A tryptophan on one of the target's helices marked the site, with small alanine and glycine side chains nearby and charged residues around them. The target was a phytoene/squalene synthase family protein from Xanthomonadaceae, possibly a single domain of it, and the binder was a 112-residue nanobody. All structures and binding effects here were calculated, and only experiments could confirm them.

Target sequence: MKAAMNAPAAEDPPHQHPAQGQPAPGQPVQGQPVQEQALQDFAGKWRARWPEWSVAEVFVPRAQRGVAVAWAALQQELTDAAWGGTDALPGEAKLGWWMEELQGWRQGRRRHPLGLALQRQDAPWAALAASLPGLRDSRERPGDRGEAFDGLLPLAQACAAIDVSLFDPVPGQLPETAVPAIQSSLLEARLVLQGDAAVPLSVVARAMARPGEGAAVEWSRELLAQWPERFGATVPRRLWTALAHTRLQRGDAARPLSPWTALLAAWRGARN

Starting nanobody: EVQLVESGGGLVQAGGSLRLSCVASGIPFDDNFLAWYRQPPGNERDWVATIYFDKIYYADSVKGRFTVSRDNAKNTLYLQMNSLEPEDTATYYCWDGGFDIWGQGTLVTVSS

Co-folded model of the target and the binder:
């Protein structure tokens, strides 16, 4: 498949130099301490982007927190690749690489540091890999609301199954709202990353016919109207979905929530 | 230690050529997601090229003029830059997307 001629910008900043880790003298250059530091750097990058998670995380059982952040960081790597930047090609290439990485996890191959936390988990990583072509294709503006949701269905299904595998020790039937909750939070994340480009064509057309509040505000209203009552099957998912819902209600989804607002949203998610 | 070190930058006249190198140490090199980016003076960092496995992608602005290659035996990524233009003036960075590590950059200045 030839990549589109779009031009996304670089997603990652330089972060060399503050490597104050304590590597053992004489350790091999391919040793586990290098990968553990890189894993912590990815977790740190995710926490720095989402400071409200430090507030919400208090509701996550302590034993699950490391895996929850690693899983969230992986999802962010995937969605940033799909929806970030102005060039499509680097993101498409990164998603192609992730497909190979995730497929390799079942075969005992691991190159990405996030795999240090995630590869050993008994979760359907191959299903996540299989969902990435749809995520790649979702970069194009959807025609209407149905296409926006349907384009993310395979990804949302994989995420729901992985959530349960990681955080629910007794497997059960997923609530009917689990996949829709993930679709809704993914579409909120897309709006954050792409702005007006994320808004379906049908919504843009209606906003042009009735000038006023703008297409992105109308799309936010439609997303809120479709938002499921239950925010997810697992605690980490419900917390994230509640934060996303609250950001969207505020009308400025691009800005992180204040600590107080994040605490209230997270408490709502924990009770949900 | 994990490092990416770029070299080969310098001053060159328009129409000239340079070859940049990026040597990786402390990490596996084969099959990694590797890229070249550049930051023109006073501007944002722009994507230049990506290589992973046997696949290579180029930004439109450099396609046909720049070639990426790698030597896994030397843990080195190369960027061959031909037909250089003043607009190619920038600090060039290599990036490993698997470990999220950037080099310190090498300055390329293309004089008119």
């Amino acid at each position: 498949m030839k990549a589109a001629m779009n031009a996304p910008a670089a997603e990652d900043p330089p972060h060399q130099h503050p490597a104050q880790g304590q590597p053992a003298p004489g350790q091999p250059v391919q040793g586990q301490p290098v990968q553990e530091q890189a894993l912590q750097d990815f977790a740190g990058k995710w926490r720095a982007r989402w400071p409200e998670w430090s507030v919400a995380e208090v509701f996550v059982p302590r034993a699950q927190r490391g895996v929850a952040v690693a899983w969230a960081a992986l999802q962010q790597e995937l969605t940033d690749a799909a929806w970030g930047g102005t060039d499509a090609l680097p993101g498409e290439a990164k998603l192609g690489w992730w497909m190979e990485e995730l497929q390799g996890w079942r075969q005992g191959r691991r190159r990405h540091p996030l795999g240090l936390a995630l590869q050993r988990q008994d979760a359907p990583w191959a299903a996540l890999a299989a969902s990435l072509p749809g995520l790649r294709d979702s970069r194009e503006r959807p025609g209407d609301r149905g296409e926006a949701f349907d384009g993310l269905l395979p990804l949302a299904q994989a995420c729901a199954a992985i959530d349960v595998s990681l955080f629910d020790p007794v497997p059960g039937q997923l609530p009917e709202t689990a996949v829709p909750a993930i679709q809704s939070s993914l579409l909120e994340a897309r709006l954050v990353l792409q702005g007006d480009a994320a808004v379906p064509l049908s919504v843009v057309a209606r906003a042009m016919a009735r000038p006023g509040e703008g297409a992105a505000v109308e799309w936010s209203r439609e997303l809120l109207a479709q938002w499921p009552e239950r925010f997810g099957a697992t605690v980490p998912r419900r917390l994230w979905t509640a934060l996303a819902h609250t950001r969207l209600q505020r009308g400025d989804a691009a800005r992180p929530l204040s600590p107080w607002t994040a605490l209230l949203a997270a408490w709502r998610g924990a009770r949900n | 230690e994990v490092q990416l070190v770029e070299s080969g930058g310098g001053l060159v006249q328009a129409g000239g050529s340079l070859r940049l190198s990026c040597v990786a140490s402390g990490i596996p090199f084969d099959d990694n997601f590797l890229a070249w980016y550049r930051q023109p003076p006073g501007n944002e960092r722009d994507w230049v090229a990506t290589i992973y496995f046997d696949k290579i992608y180029y930004a439109d602005s450099v396609k046909g003029r720049f070639t990426v290659s790698r030597d896994n035996a030397k843990n080195t990524l190369y960027l061959q830059m031909n037909s250089l233009e003043p607009e190619d003036t920038a600090t060039y960075y290599c990036w490993d997307g698997g470990f999220d590590i950037w080099g310190q950059g090498t300055l390329v200045t293309v004089s008119s």

Numbering ran sequentially along each chain, without an antibody scheme. In the starting model, binder Phe33 in CDR1 and Tyr52 in CDR2 both lay against target Ala93 and Trp97, while framework Trp47 covered target Leu89 and Pro90. CDR3 reached the helical stretch carrying target Ala38, Phe42 and Lys45, and the loop holding target His112 and Pro113. Each mutant carried one binder substitution and was compared with the baseline, the best design up to that point.

Carrying p.Asp100Leu in CDR3, the nanobody was predicted to bind far more weakly than the baseline. The aspartate had rested against target Phe42 and formed a salt bridge with Lys45. Leucine kept no stable contact, and the binder adopted a different pose. A hydrophobic side chain might seem suited to a phenylalanine neighbour, but the charge pair probably mattered more. The substitution was dropped.

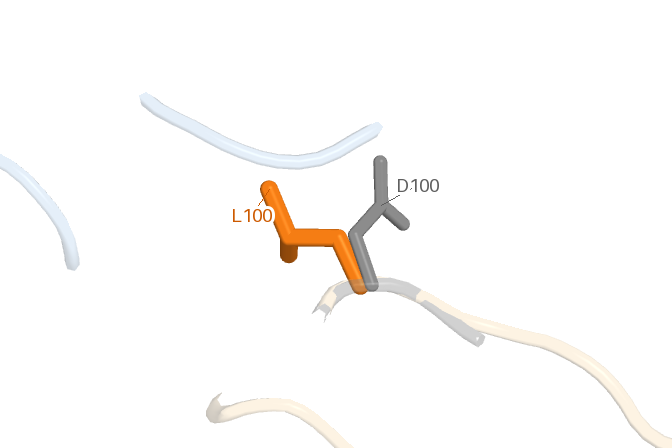
p.Asp100Leu, with the old binder overlaid on the new pose, the old side chain gray, the new one orange, and no target residue (blue in these close-ups) near enough to draw. Only one of the repeated predictions is pictured each time, with dashes for its possible hydrogen bonds; only those that persist from model to model count as bonds in the text.

Modelling p.Tyr52Phe in CDR2 suggested much poorer binding. The tyrosine had lain across target Ala93, Gly96 and Trp97, where small side chains leave room for a ring against the helix. With phenylalanine, no reliable pose emerged. Only the hydroxyl had been removed, which implied a role for it, although the contacts showed no hydrogen bond to explain the loss. Tyrosine stayed.

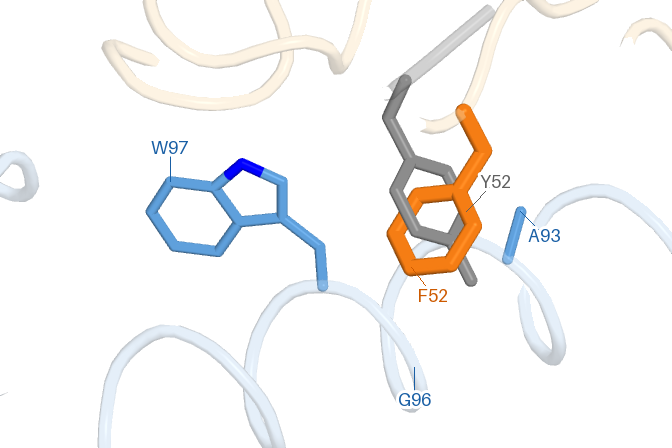
p.Tyr52Phe beside target Ala93, Gly96 and Trp97.

Engineered into the baseline, p.Ile101Val in CDR3 left predicted binding about the same. Neither side chain held a lasting contact with the target, and both are hydrophobic and beta-branched. Binder Phe53 picked up a contact with target Trp97, without evident benefit, and isoleucine was retained.

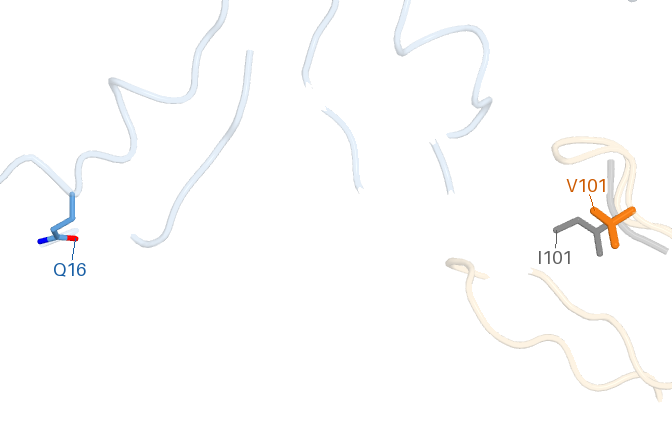
p.Ile101Val near target Gln16.

The computed outcome of p.Tyr52Arg was a large loss of binding. The tyrosine's fit over target Ala93, Gly96 and Trp97 gave way to a complex that could not be placed with confidence. A flexible, charged chain probably suited this largely nonpolar patch poorly. Since phenylalanine had also been disfavored, the position seemed to need both the ring and its hydroxyl, and tyrosine again stayed.

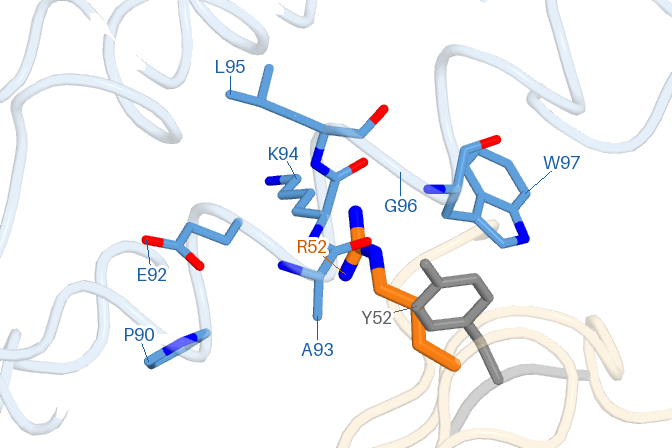
p.Tyr52Arg overlaid on the baseline pose, with target Pro90 and Glu92 through Trp97.

With p.Asp30Trp in CDR1, the nanobody was expected to be a much weaker binder and was set aside. The aspartate had only grazed target Arg111, yet the mutant had no dependable pose. So light a contact did not explain the result. The bulky indole may have crowded the interface edge or disturbed the shape of CDR1.

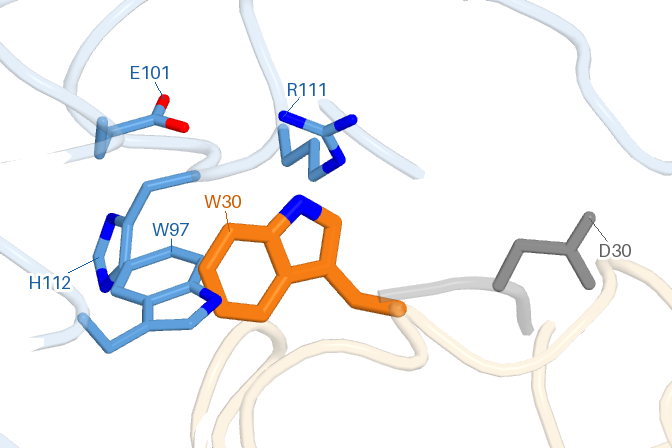
p.Asp30Trp overlaid on the baseline pose, with target Trp97, Glu101, Arg111 and His112.

Calculations on p.Tyr58Asp in CDR2 pointed to far poorer binding. The tyrosine had made only glancing contact with target Leu89, and with aspartate the binding mode became uncertain. Again the contacts offered little explanation. The ring may have supported the nanobody's own structure, and it was kept.

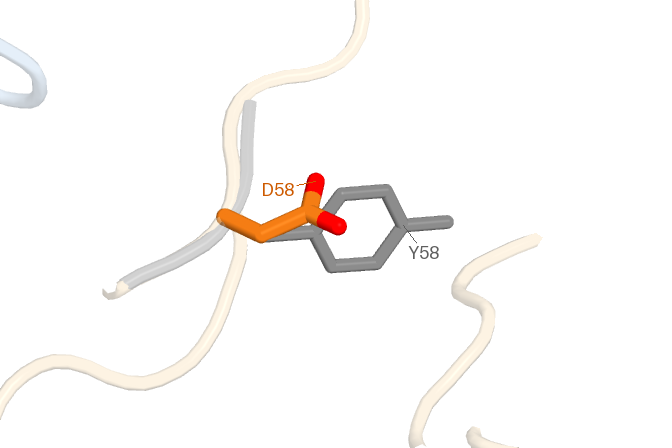
p.Tyr58Asp overlaid on the baseline pose, with no target residue within drawing range.

Introduced into CDR1, p.Phe33Tyr preserved predicted binding. The new ring still sat against target Ala93, Lys94 and Trp97, and the tyrosine added a hydrogen bond to the backbone of Pro90 as the pose shifted. The cost of taking a hydroxyl out of water may have offset that bond. Phenylalanine remained in the baseline.

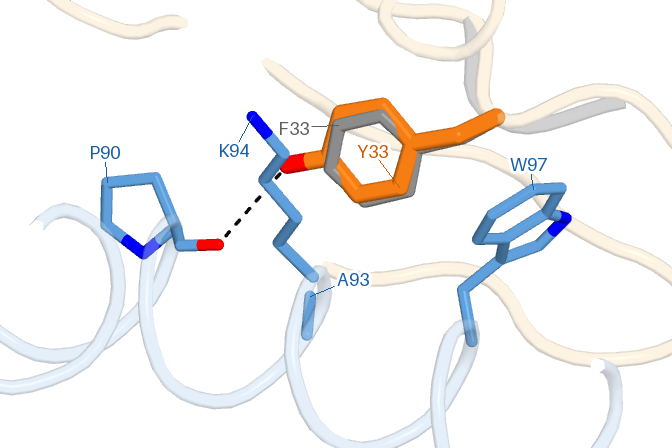
p.Phe33Tyr among target Pro90, Ala93, Lys94 and Trp97.

The predicted result of p.Ile101Pro was a steep fall in binding. Isoleucine had no persistent target contact to lose, but the proline mutant yielded no credible pose and was discarded. Because valine had been tolerated, the likelier cause lay in the backbone: proline restricts its angles and lacks an amide hydrogen, which could have distorted CDR3.

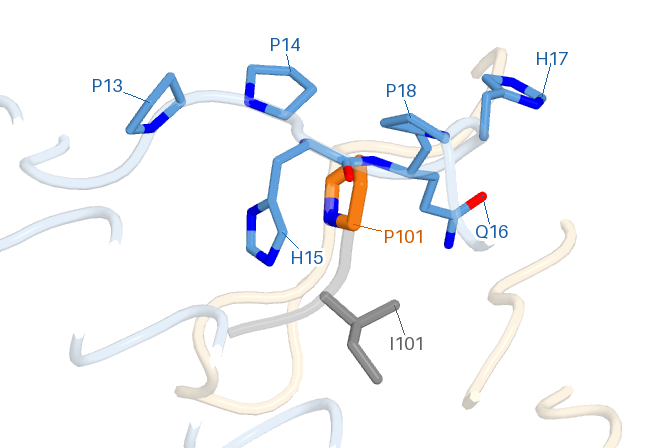
p.Ile101Pro overlaid on the baseline pose, with target Pro13 through Pro18.

Bearing p.Phe99Ile in CDR3, the nanobody was modelled as a far weaker binder. The phenylalanine had nestled against target Gln35, Ala38 and Pro113, spanning a helix and a loop. Isoleucine left the pose unresolved and was not adopted. Although hydrophobic, it probably lacked the reach and flat face needed to span that gap.

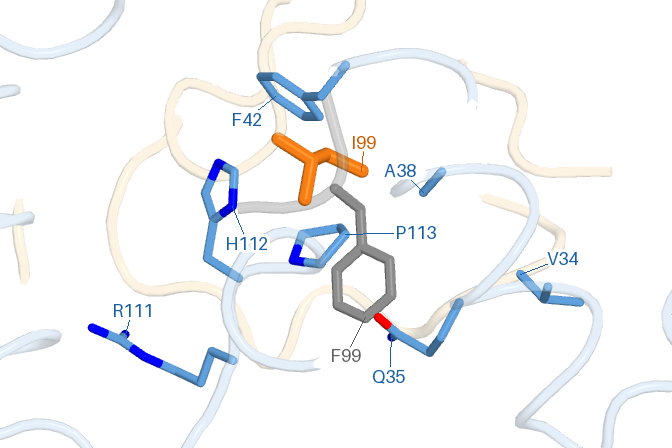
p.Phe99Ile with target Val34, Gln35, Ala38, Phe42 and Arg111 through Pro113.

Modelling p.Phe99Tyr suggested better binding, and this mutant became the baseline. The ring kept target Ala38 and Pro113 but left Gln35. The pose shifted, and binder Phe53 gained contact with target Trp97. Set against isoleucine, this supported a preference for an aromatic ring. No hydrogen bond appeared for the hydroxyl, so the gain may have come from the adjusted fit.

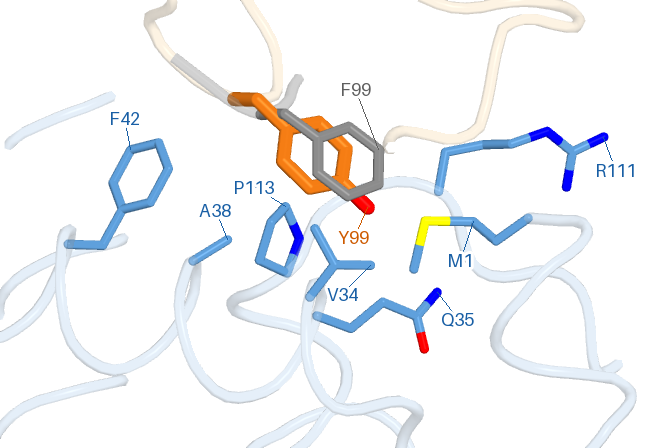
p.Phe99Tyr with target Met1, Val34, Gln35, Ala38, Phe42, Arg111 and Pro113.

Built into that baseline, p.Asp31Gly in CDR1 tightened predicted binding and was carried forward. Glycine gave up the aspartate's salt bridge with target Arg111 while keeping the backbone hydrogen bond to target Trp97. The contacts alone did not account for the gain. An exposed salt bridge can be worth little, and glycine's backbone freedom may have let the loop settle more comfortably.

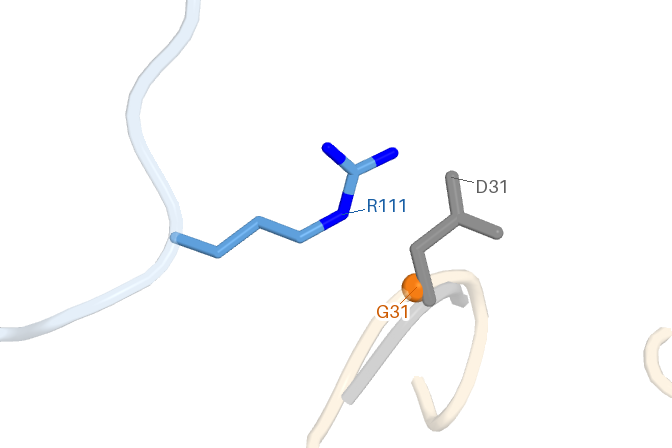
p.Asp31Gly beside target Arg111.

The computed outcome of p.Lys55Arg in CDR2 was no real change in binding. Both side chains formed a salt bridge with target Glu100, so either positive group appeared adequate there. Lysine was kept.

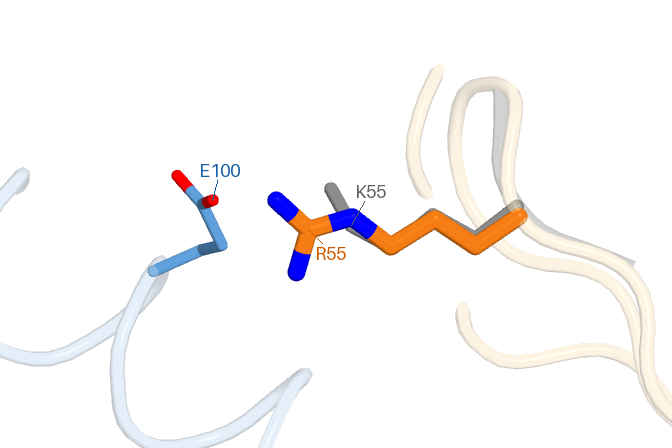
p.Lys55Arg beside target Glu100.

Carrying p.Gly98Thr in CDR3, the nanobody was predicted to bind more strongly, and it became the new baseline. Glycine had offered only a backbone hydrogen bond to target His112. Threonine retained it and also pressed against target Trp97 and His112. Its short, branched side chain probably filled a space between the two rings without displacing the loop.

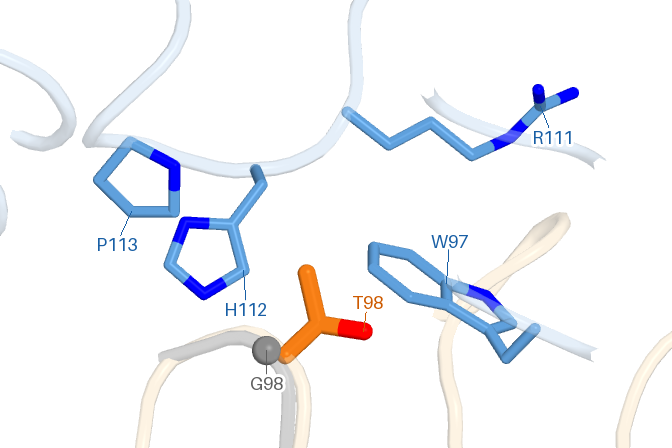
p.Gly98Thr with target Trp97, Arg111, His112 and Pro113.

Calculations on p.Tyr57Leu in CDR2 suggested essentially unchanged binding. Tyrosine had touched target Leu89 and Ala93, whereas leucine reached only Ala93. As the pose shifted, binder Phe53 gained target Trp97 but lost Arg111, and binder Tyr52 lost target Gly96. These changes apparently amounted to little, and tyrosine was retained.

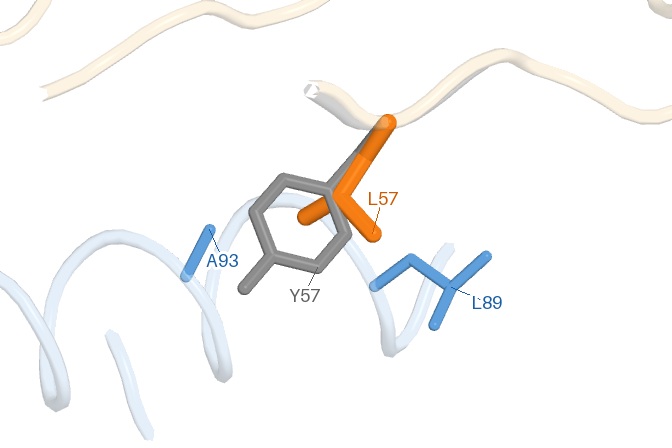
p.Tyr57Leu, with the old binder overlaid on the new pose, near target Leu89 and Ala93.

The best design combined p.Asp31Gly, p.Gly98Thr and p.Phe99Tyr. It had a confidently modelled interface and was predicted to bind far better than the starting nanobody.

Final nanobody: EVQLVESGGGLVQAGGSLRLSCVASGIPFDGNFLAWYRQPPGNERDWVATIYFDKIYYADSVKGRFTVSRDNAKNTLYLQMNSLEPEDTATYYCWDGTYDIWGQGTLVTVSS

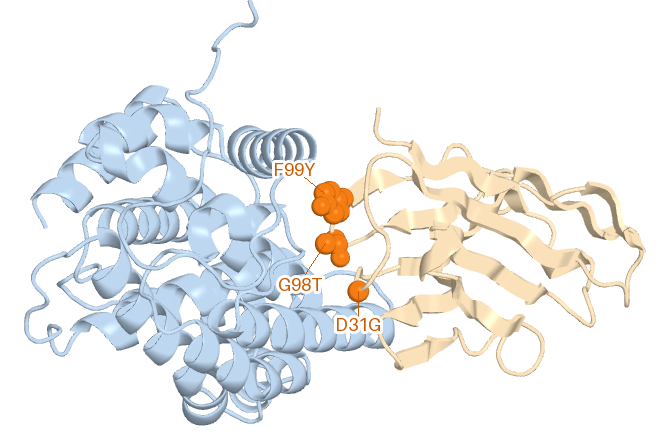
The final complex, with the target pale blue, the binder pale orange and the side chains that differ from the start as orange spheres.

Overall, the predictions favored a binder that surrounded target Trp97, using tyrosine at binder position 52, phenylalanine or tyrosine at 33, glycine at 31 and threonine at 98. In CDR3 they also favored an aromatic ring at 99, preferably tyrosine, against target Ala38 and Pro113, and aspartate at 100 opposite target Lys45. Binder Val2, Trp47 and Phe53 contributed contacts but went untested. There was latitude for arginine at binder position 55, leucine at 57 and valine at 101. The predictions argued against replacing binder Tyr52, trading the ring at 99 or the charge at 100 for an aliphatic chain, and placing tryptophan at 30, aspartate at 58 or proline at 101, even though those last positions had made little or no contact with the target.